# Substitutions in a nanobody against a bacterial ABM domain-containing protein

The surface that this nanobody covered on its target, a bacterial ABM domain-containing protein, spanned helices, strands and loops. It offered hydrophobic side chains for packing, backbone groups for hydrogen bonding and several charged residues. All structures and binding outcomes described here came from computation, and none was measured.

Target sequence: MFIVANRIPVAVDWQDEFENRFRQRVGQIDQQAGFVSMQILKPVSEGAPYIVFTSWQDEAAFEAWVQSEGFKLSHQNPLPKEAFTGRPMIEKHQVVIST

Starting nanobody sequence: QVQLVESGGGLVQPGGSLRLSCAASGFTFSSESIFFTGWFRQAPGQGLEAVAAILTSGGSTYYADSVKGRFTISRDNSKNTLYLQMNSLRAEDTAVYYCAAANNYYIGEPHFIDYWGQGTLVTVSS

Structure prediction before any mutation:
């Protein structure tokens, strides 16, 4: 199972709007072949970013998603610069242990 | 340490062609730590505009509407070099062109670019 963690440092005043966009998001990613799950992780530690944590059957499924029209539509209207306290960053992981 | 160095700018007549190159050091354009690479431009008195981008994985491309059909972005991984082929050039293409790379999904957003080149000037004039 392949994990993509999109680390997004969101300013406090923008946290509710950030979360709301995911609650209102049409389920384009939910219909993608090989998609397993998405979790939106809110930071509890000072200075930690939000994490958009997605799970995929394999890396190829994720690569197909980023090439899709659904991905483009999902990323057309980003929050303004003021909503971020730093630059978003992508991390990729292979699950090696699961219980 | 990442460095991006552009070349290939210059003076060209309307309708002409030019190819920009961007040589990278300190990372490879195929690196898993970079999501996309691309070109931005800044015309005199204007903000930065996204021109074209290519994803590290799969090689999907993105183009500004103003350049679709005229410009082609490409990458040569063996030379660690990004290219922008510019055909049918117009006066409004006059700008400083910047090579860019980032590890995020915000392809058209200059504020989220992680690495910038120093720019190369393209002048389209009769």
């Amino acid at each position: 199972m392949f994990i993509v963690a999109n680390r997004i440092p969101v300013a406090v005043d923008w946290q509710d709007e950030f979360e709301n966009r995911f609650r209102q998001r049409v389920g384009q990613i939910d219909q993608q072949a090989g998609f397993v799950s998405m979790q939106i992780l809110k930071p509890v530690s000072e200075g930690a970013p939000y994490i958009v944590f997605t799970s995929w059957q394999d890396e190829a499924a994720f690569e197909a998603w980023v090439q899709s029209e659904g991905f483009k539509l999902s990323h057309q209207n980003p929050l303004p610069k003021e909503a971020f306290t730093g630059r978003p960053m992508i991390e990729k992981h292979q699950v090696v242990i699961s219980t | 340490q990442v460095q991006l160095v552009e070349s290939g700018g210059g003076l060209v007549q309307p309708g002409g062609s030019l190819r920009l190159s961007c040589a990278a050091s300190g990372f490879t354009f195929s690196s898993e730590s970079i999501f996309f690479t691309g070109w931005f431009r800044q015309a005199p008195g204007q903000g930065l505009e996204a021109v074209a981008a290519i994803l590290t994985s799969g090689g999907s491309t993105y183009y500004a509407d103003s350049v679709k059909g005229r410009f082609t972005i490409s990458r040569d991984n063996s030379k660690n070099t990004l290219y922008l082929q510019m055909n049918s050039l117009r006066a409004e293409d006059t700008a400083v062109y910047y090579c860019a790379a980032a590890n995020n999904y915000y392809i058209g957003e200059p504020h989220f670019i992680d690495y910038w080149g120093q720019g190369t000037l393209v002048t389209v004039s009769s």

Residues are numbered sequentially along each chain, not by an antibody convention. Every substitution was made in the binder's recognition loops (CDR1, CDR2 and CDR3), and each design was built on the best so far, called the current lead.

## Design 1: N103V and H111E

The first design changed N to V at position 103 and H to E at position 111, both in CDR3. N103 had packed against target I90 and hydrogen-bonded to its backbone, while H111 had rested against target K81. The substitutions were predicted to compromise affinity severely.

No reliable binding pose emerged. Valine's inability to form side-chain hydrogen bonds may have mattered, but neither substitution was isolated.

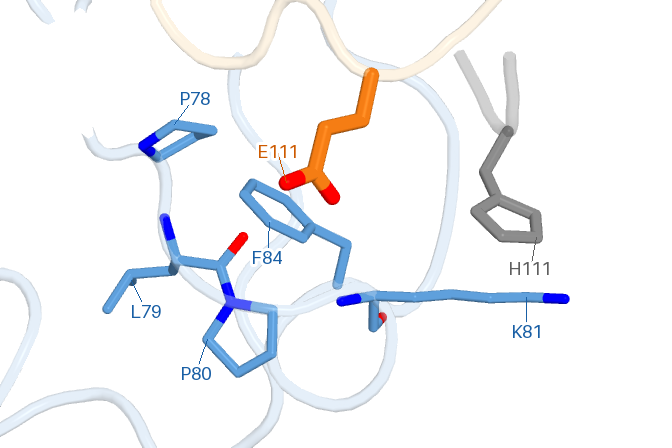
H111E overlaid on the earlier pose, with the old side chain gray, the new one orange and target residues including P78, K81 and F84 blue. Here and below, any dashes link polar atoms that lie close in one sampled model; only those that persist from model to model count as bonds in the text.

## Design 2: Y105K

Changing Y to K at position 105 replaced a CDR3 ring nestled among target N6, F71, H75 and I90. Relative to the current lead, this made the nanobody a far poorer predicted binder.

The variant could not be placed with confidence. This largely hydrophobic pocket probably offered little compensation for stripping water from a charged lysine.

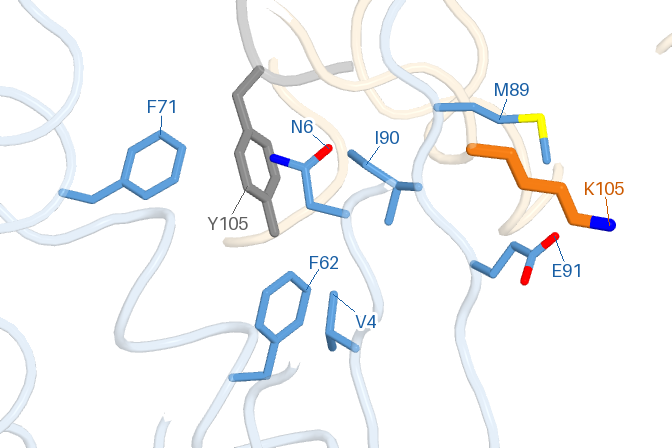
Y105K overlaid on the earlier pose, with target N6, F62, F71 and I90.

## Design 3: E32Y, P110E and H111Y

This design combined E to Y at position 32 in CDR1 with P to E at position 110 and H to Y at position 111 in CDR3. E32 had formed a salt bridge with target K92 near the like-charged E59, P110 had lacked steady contacts, and H111 had touched target K81. Carrying all three, the nanobody was expected to bind much more weakly than the current lead.

Its pose was uncertain. Losing the salt bridge was one possible cause.

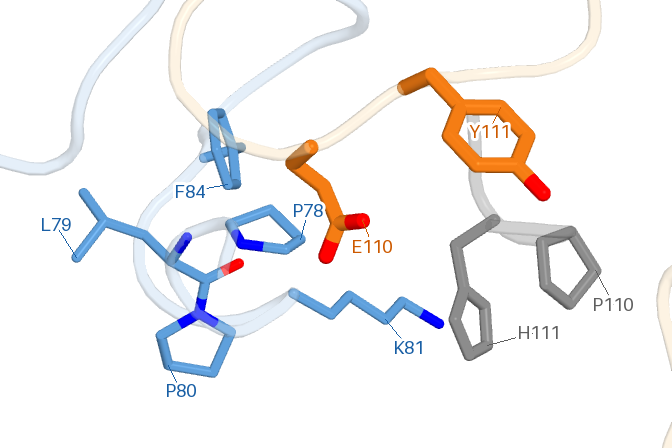
H111Y and P110E overlaid on the earlier pose, with target P78, K81 and F84.

## Design 4: F112N

Substituting F to N at position 112 removed a CDR3 ring that lay against target F84 and P88. In complex with the target, the variant was predicted to bind less favorably than the current lead.

Asparagine still reached P88 but lost F84, suggesting that a small polar side chain covered this nonpolar patch inadequately.

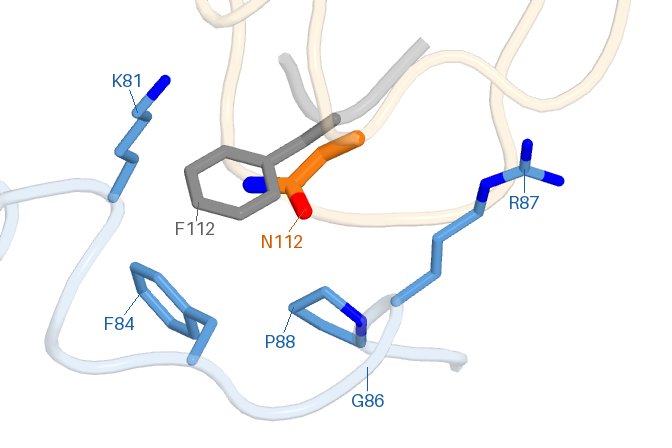
F112N with target K81, F84, R87 and P88.

## Design 5: L55E, N104E and Y106E

Three glutamates entered together: L to E at position 55 in CDR2, and N to E at position 104 and Y to E at position 106 in CDR3. On the target, L55 had touched V66, N104 had touched P88, and Y106 had covered P78, F84 and P88. The substitutions sharply reduced predicted affinity.

No dependable complex resulted, plausibly because charges now faced nonpolar surfaces. The starting nanobody remained the current lead.

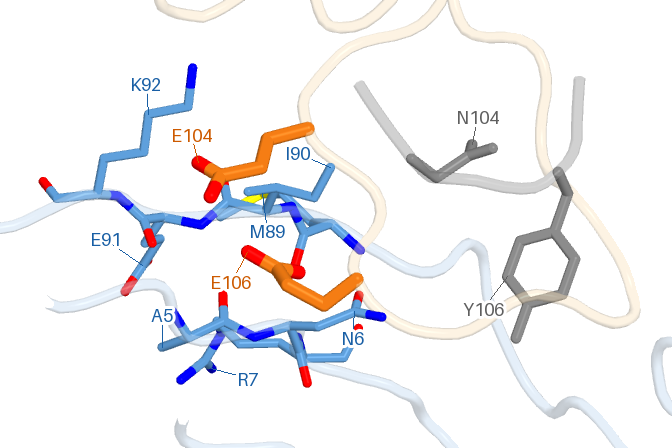
Y106E and N104E overlaid on the earlier pose, with target N6, R7, M89 and I90.

## Design 6: H111D

Changing H to D at position 111 replaced the histidine lying against target K81. Relative to the current lead, this made the nanobody a better predicted binder.

Aspartate formed a salt bridge with K81, and its negative charge probably complemented the lysine better than a mostly neutral histidine had. The substitution was carried forward.

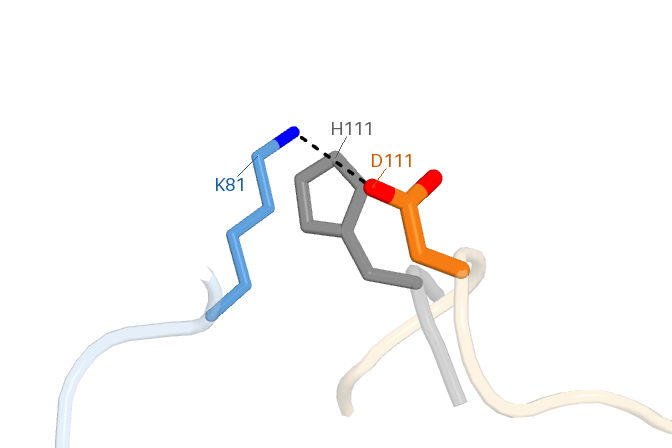
H111D with target K81.

## Design 7: F35Y, N103Y and D114G

This design changed F to Y at position 35 in CDR1, with N to Y at position 103 and D to G at position 114 in CDR3. F35 had contacted target V66, F71 and I90, N103 had hydrogen-bonded to I90, and D114 had paired with target R87. With these substitutions, the nanobody was expected to be a much weaker binder than the current lead.

No trustworthy pose was found. A buried hydroxyl, crowding near I90 or the missing salt bridge could each have contributed.

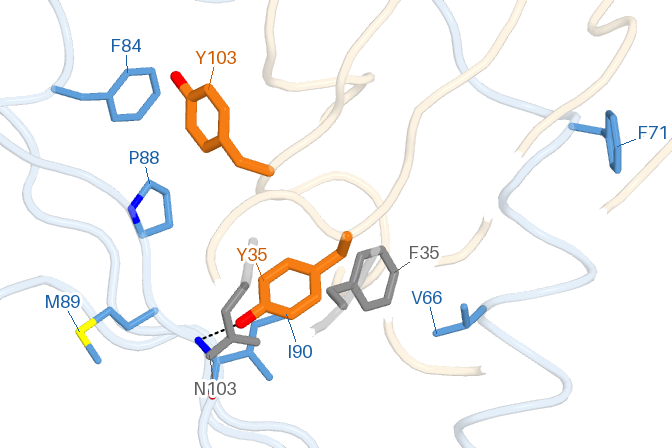
F35Y and N103Y with target V66, F71, P88 and I90.

## Design 8: Y105L, P110D and D111E

CDR3 received Y to L at position 105, P to D at position 110 and D to E at position 111. Y105 had occupied the pocket around target F71, P110 had no stable partner, and D111 had paired with target K81. The variant was computed to bind less favorably than the current lead.

L105 kept target F71 and I90 but lost N6 and H75. D110 found no partner, and E111 exchanged the salt bridge for a backbone hydrogen bond to K81. Either loss may have hurt, although contacts also shifted at binder F35, L55 and S57.

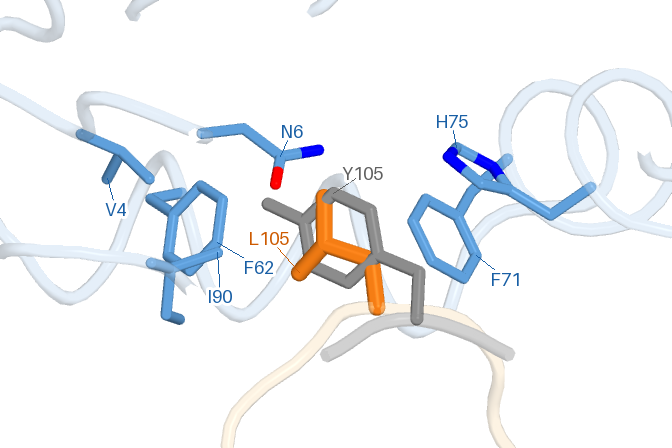
Y105L with target N6, F71, H75 and I90.

## Design 9: S60A and G108R

Here S to A at position 60 in CDR2 accompanied G to R at position 108 in CDR3. S60 had only grazed target Q67, and G108 had made no lasting contact. The pair boosted predicted affinity.

A60 settled against target V66 and Q67, and R108 hydrogen-bonded to the backbone of target Q76, while binder Y62 lost target K72. Either new interaction could have explained the gain. Both substitutions were kept.

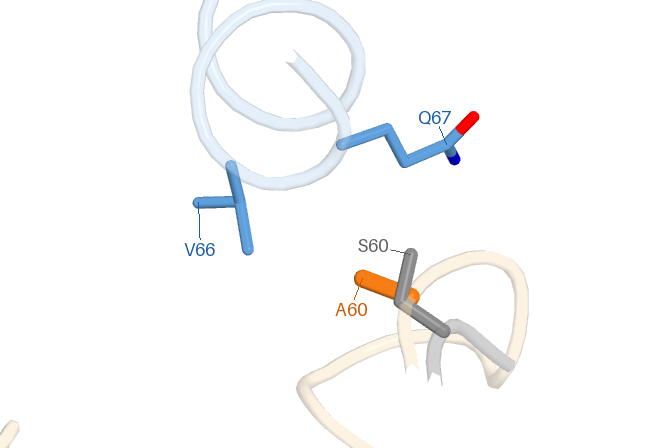
S60A with target V66 and Q67.

## Design 10: E32D, F35P and F112T

The substitutions were E to D at position 32, F to P at position 35 and F to T at position 112. On the target, E32 had paired with K92, F35 had met V66, F71 and I90, and F112 had covered K81, F84, R87 and P88. Compared with the current lead, the result was a far poorer binder in the predictions.

Its placement was unresolved. Removing two aromatic rings probably cost packing, and proline may have distorted the backbone.

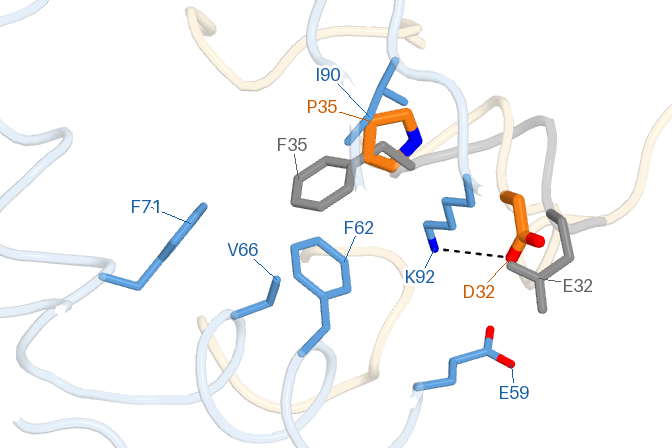
E32D and F35P with target E59, V66, F71, I90 and K92.

## Design 11: S57K, Y105M and I113V

This design joined S to K at position 57 in CDR2 with Y to M at position 105 and I to V at position 113 in CDR3. S57 had hydrogen-bonded to target E63, Y105 had filled its pocket, and I113 had made a backbone hydrogen bond to target R87. Carrying these, the nanobody was expected to bind more strongly than the current lead.

K57 formed a salt bridge with target E59, and neighboring G58 gained a backbone hydrogen bond to target E63. M105 traded target N6 for F62 while retaining F71, H75 and I90, and V113 preserved the bond to R87. Charge pairing and methionine's flexible fit were both plausible contributors. All three substitutions passed into the current lead.

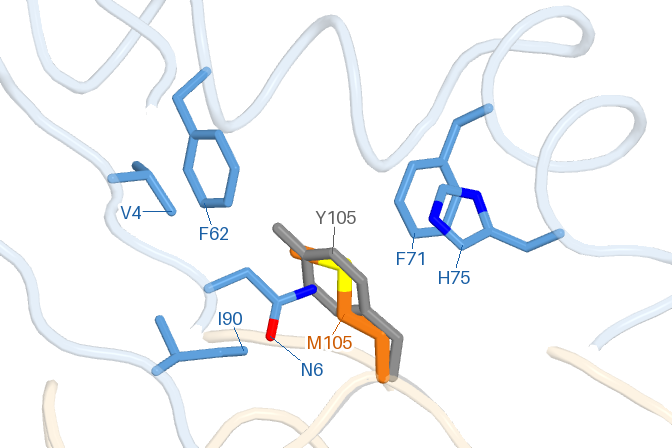
Y105M with target N6, F62, F71, H75 and I90.

## Design 12: L55I

Changing L to I at position 55 reshaped the side chain resting on target V66. This variant was predicted to bind the target less favorably than the current lead.

Isoleucine still touched V66, so the contacts did not explain the decline.

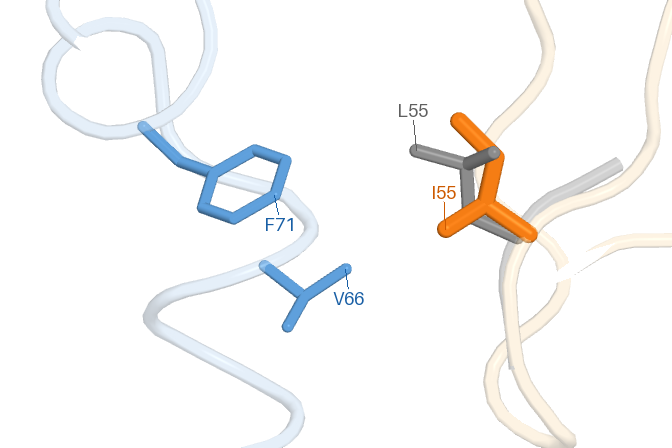
L55I with target V66 and F71.

## Design 13: E32Y, K57S and A60Y

This design made E to Y at position 32, K to S at position 57 and A to Y at position 60. E32 and K57 had formed salt bridges with target K92 and E59, respectively, and A60 had touched target V66 and Q67. The combination compromised predicted affinity.

Y32 hydrogen-bonded to target E59, S57 bonded to target E63 and Q67, and Y60 reached target F71 and K72. These contacts apparently did not offset losing both salt bridges and the backbone hydrogen bonds of binder G58.

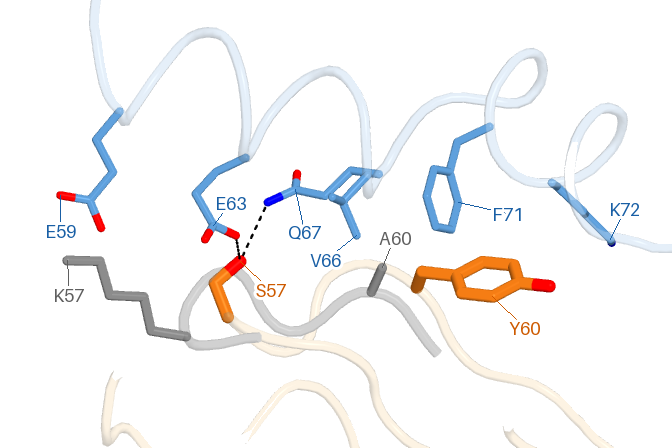
A60Y and K57S with target E59, E63, Q67, F71 and K72.

## Design 14: F112V

Substituting F to V at position 112 removed the ring spanning target K81, F84, R87 and P88. Relative to the current lead, this made the nanobody a much poorer computed binder.

No convincing pose remained. Since valine is also nonpolar, the site probably depended on phenylalanine's reach and flat shape.

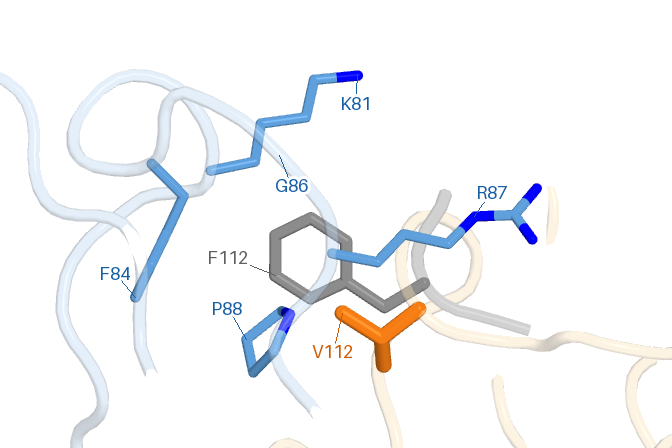
F112V overlaid on the earlier pose, with target K81, F84, R87 and P88.

## Design 15: L55T and Y106R

Here L to T at position 55 accompanied Y to R at position 106. L55 had contacted target V66, and Y106 had lain across target P78, F84 and P88. Carrying both, the nanobody was predicted to bind far more weakly than the current lead.

T55 scarcely reached V66, and binder T56 lost target E63 and V66. R106 kept P78 and F84 and hydrogen-bonded to the backbone of target L79, but lost P88. Poorer packing at either site may have been responsible.

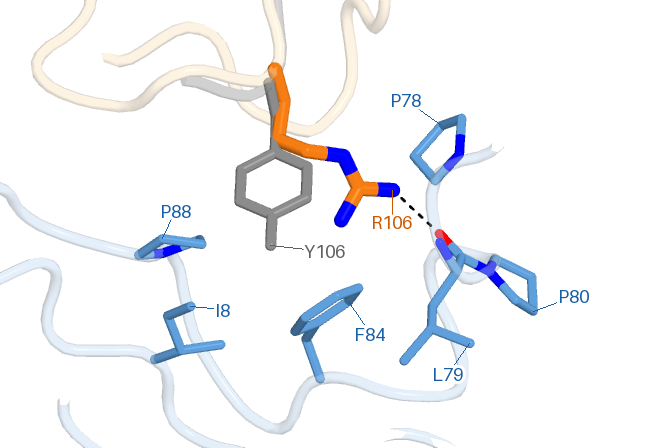
Y106R with target P78, L79, F84 and P88.

## Design 16: F35V, N104W and R108Y

This design changed F to V at position 35, N to W at position 104 and R to Y at position 108. On the target, F35 had met V66, F71 and I90, N104 had touched P88, and R108 had bonded to the Q76 backbone. The variant was expected to bind far less favorably than the current lead.

It could not be positioned reliably. A cavity left by valine, crowding by tryptophan or the loss of arginine's hydrogen bond might have contributed.

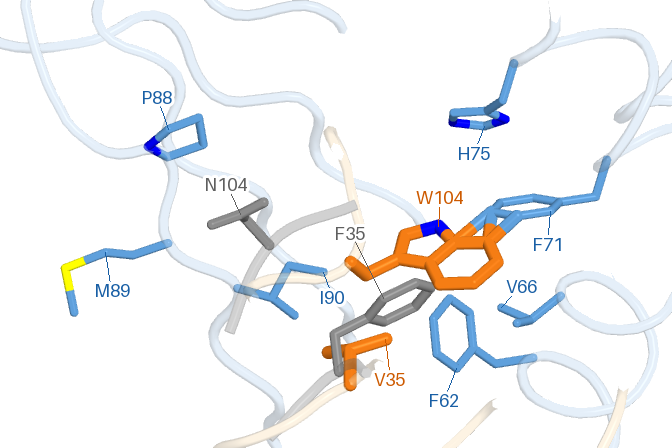
N104W and F35V with target V66, F71, P88 and I90.

## What this target wants from a binder

Design 11 was the best overall, with far better predicted binding than the start. It carried the new residues K57, A60, M105, R108, D111 and V113.

Final sequence: QVQLVESGGGLVQPGGSLRLSCAASGFTFSSESIFFTGWFRQAPGQGLEAVAAILTKGGATYYADSVKGRFTISRDNSKNTLYLQMNSLRAEDTAVYYCAAANNMYIREPDFVDYWGQGTLVTVSS

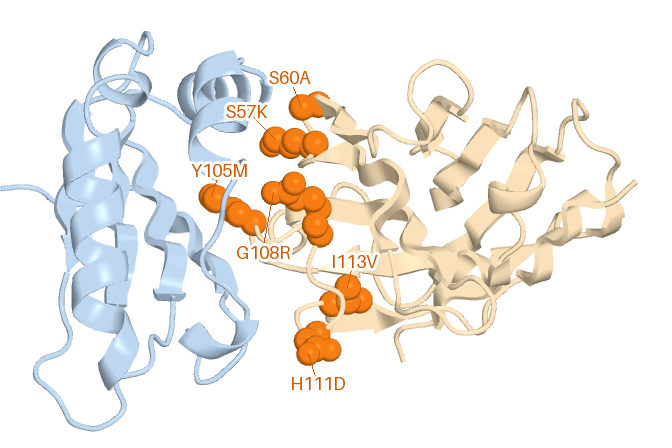
The final complex, with the target pale blue, the binder pale orange and side chains that differ from the start as orange spheres.

The predictions favored two areas of hydrophobic packing. In one, binder F35, L55 and M105 covered target F62, V66, F71 and I90, with tyrosine also accommodated at position 105. In the other, binder Y106 and F112 laid aromatic rings over target F84 and P88. Single substitutions supported leucine at 55, phenylalanine at 112 and avoiding lysine at 105, whereas evidence for 35 and 106 came only from combinations.

Around these areas, the predictions favored complementary charges: binder D111, K57, E32 and D114 opposite target K81, E59, K92 and R87, respectively. Only the benefit of D111 was isolated. The favored design also had a small side chain at position 60 and hydrogen bonds from binder N103 and R108 to the target backbone.

The changes to avoid, by these predictions, were burying charges in the hydrophobic areas, replacing their rings with small side chains and giving up salt bridges. Even a conservative exchange such as leucine to isoleucine could cost predicted affinity.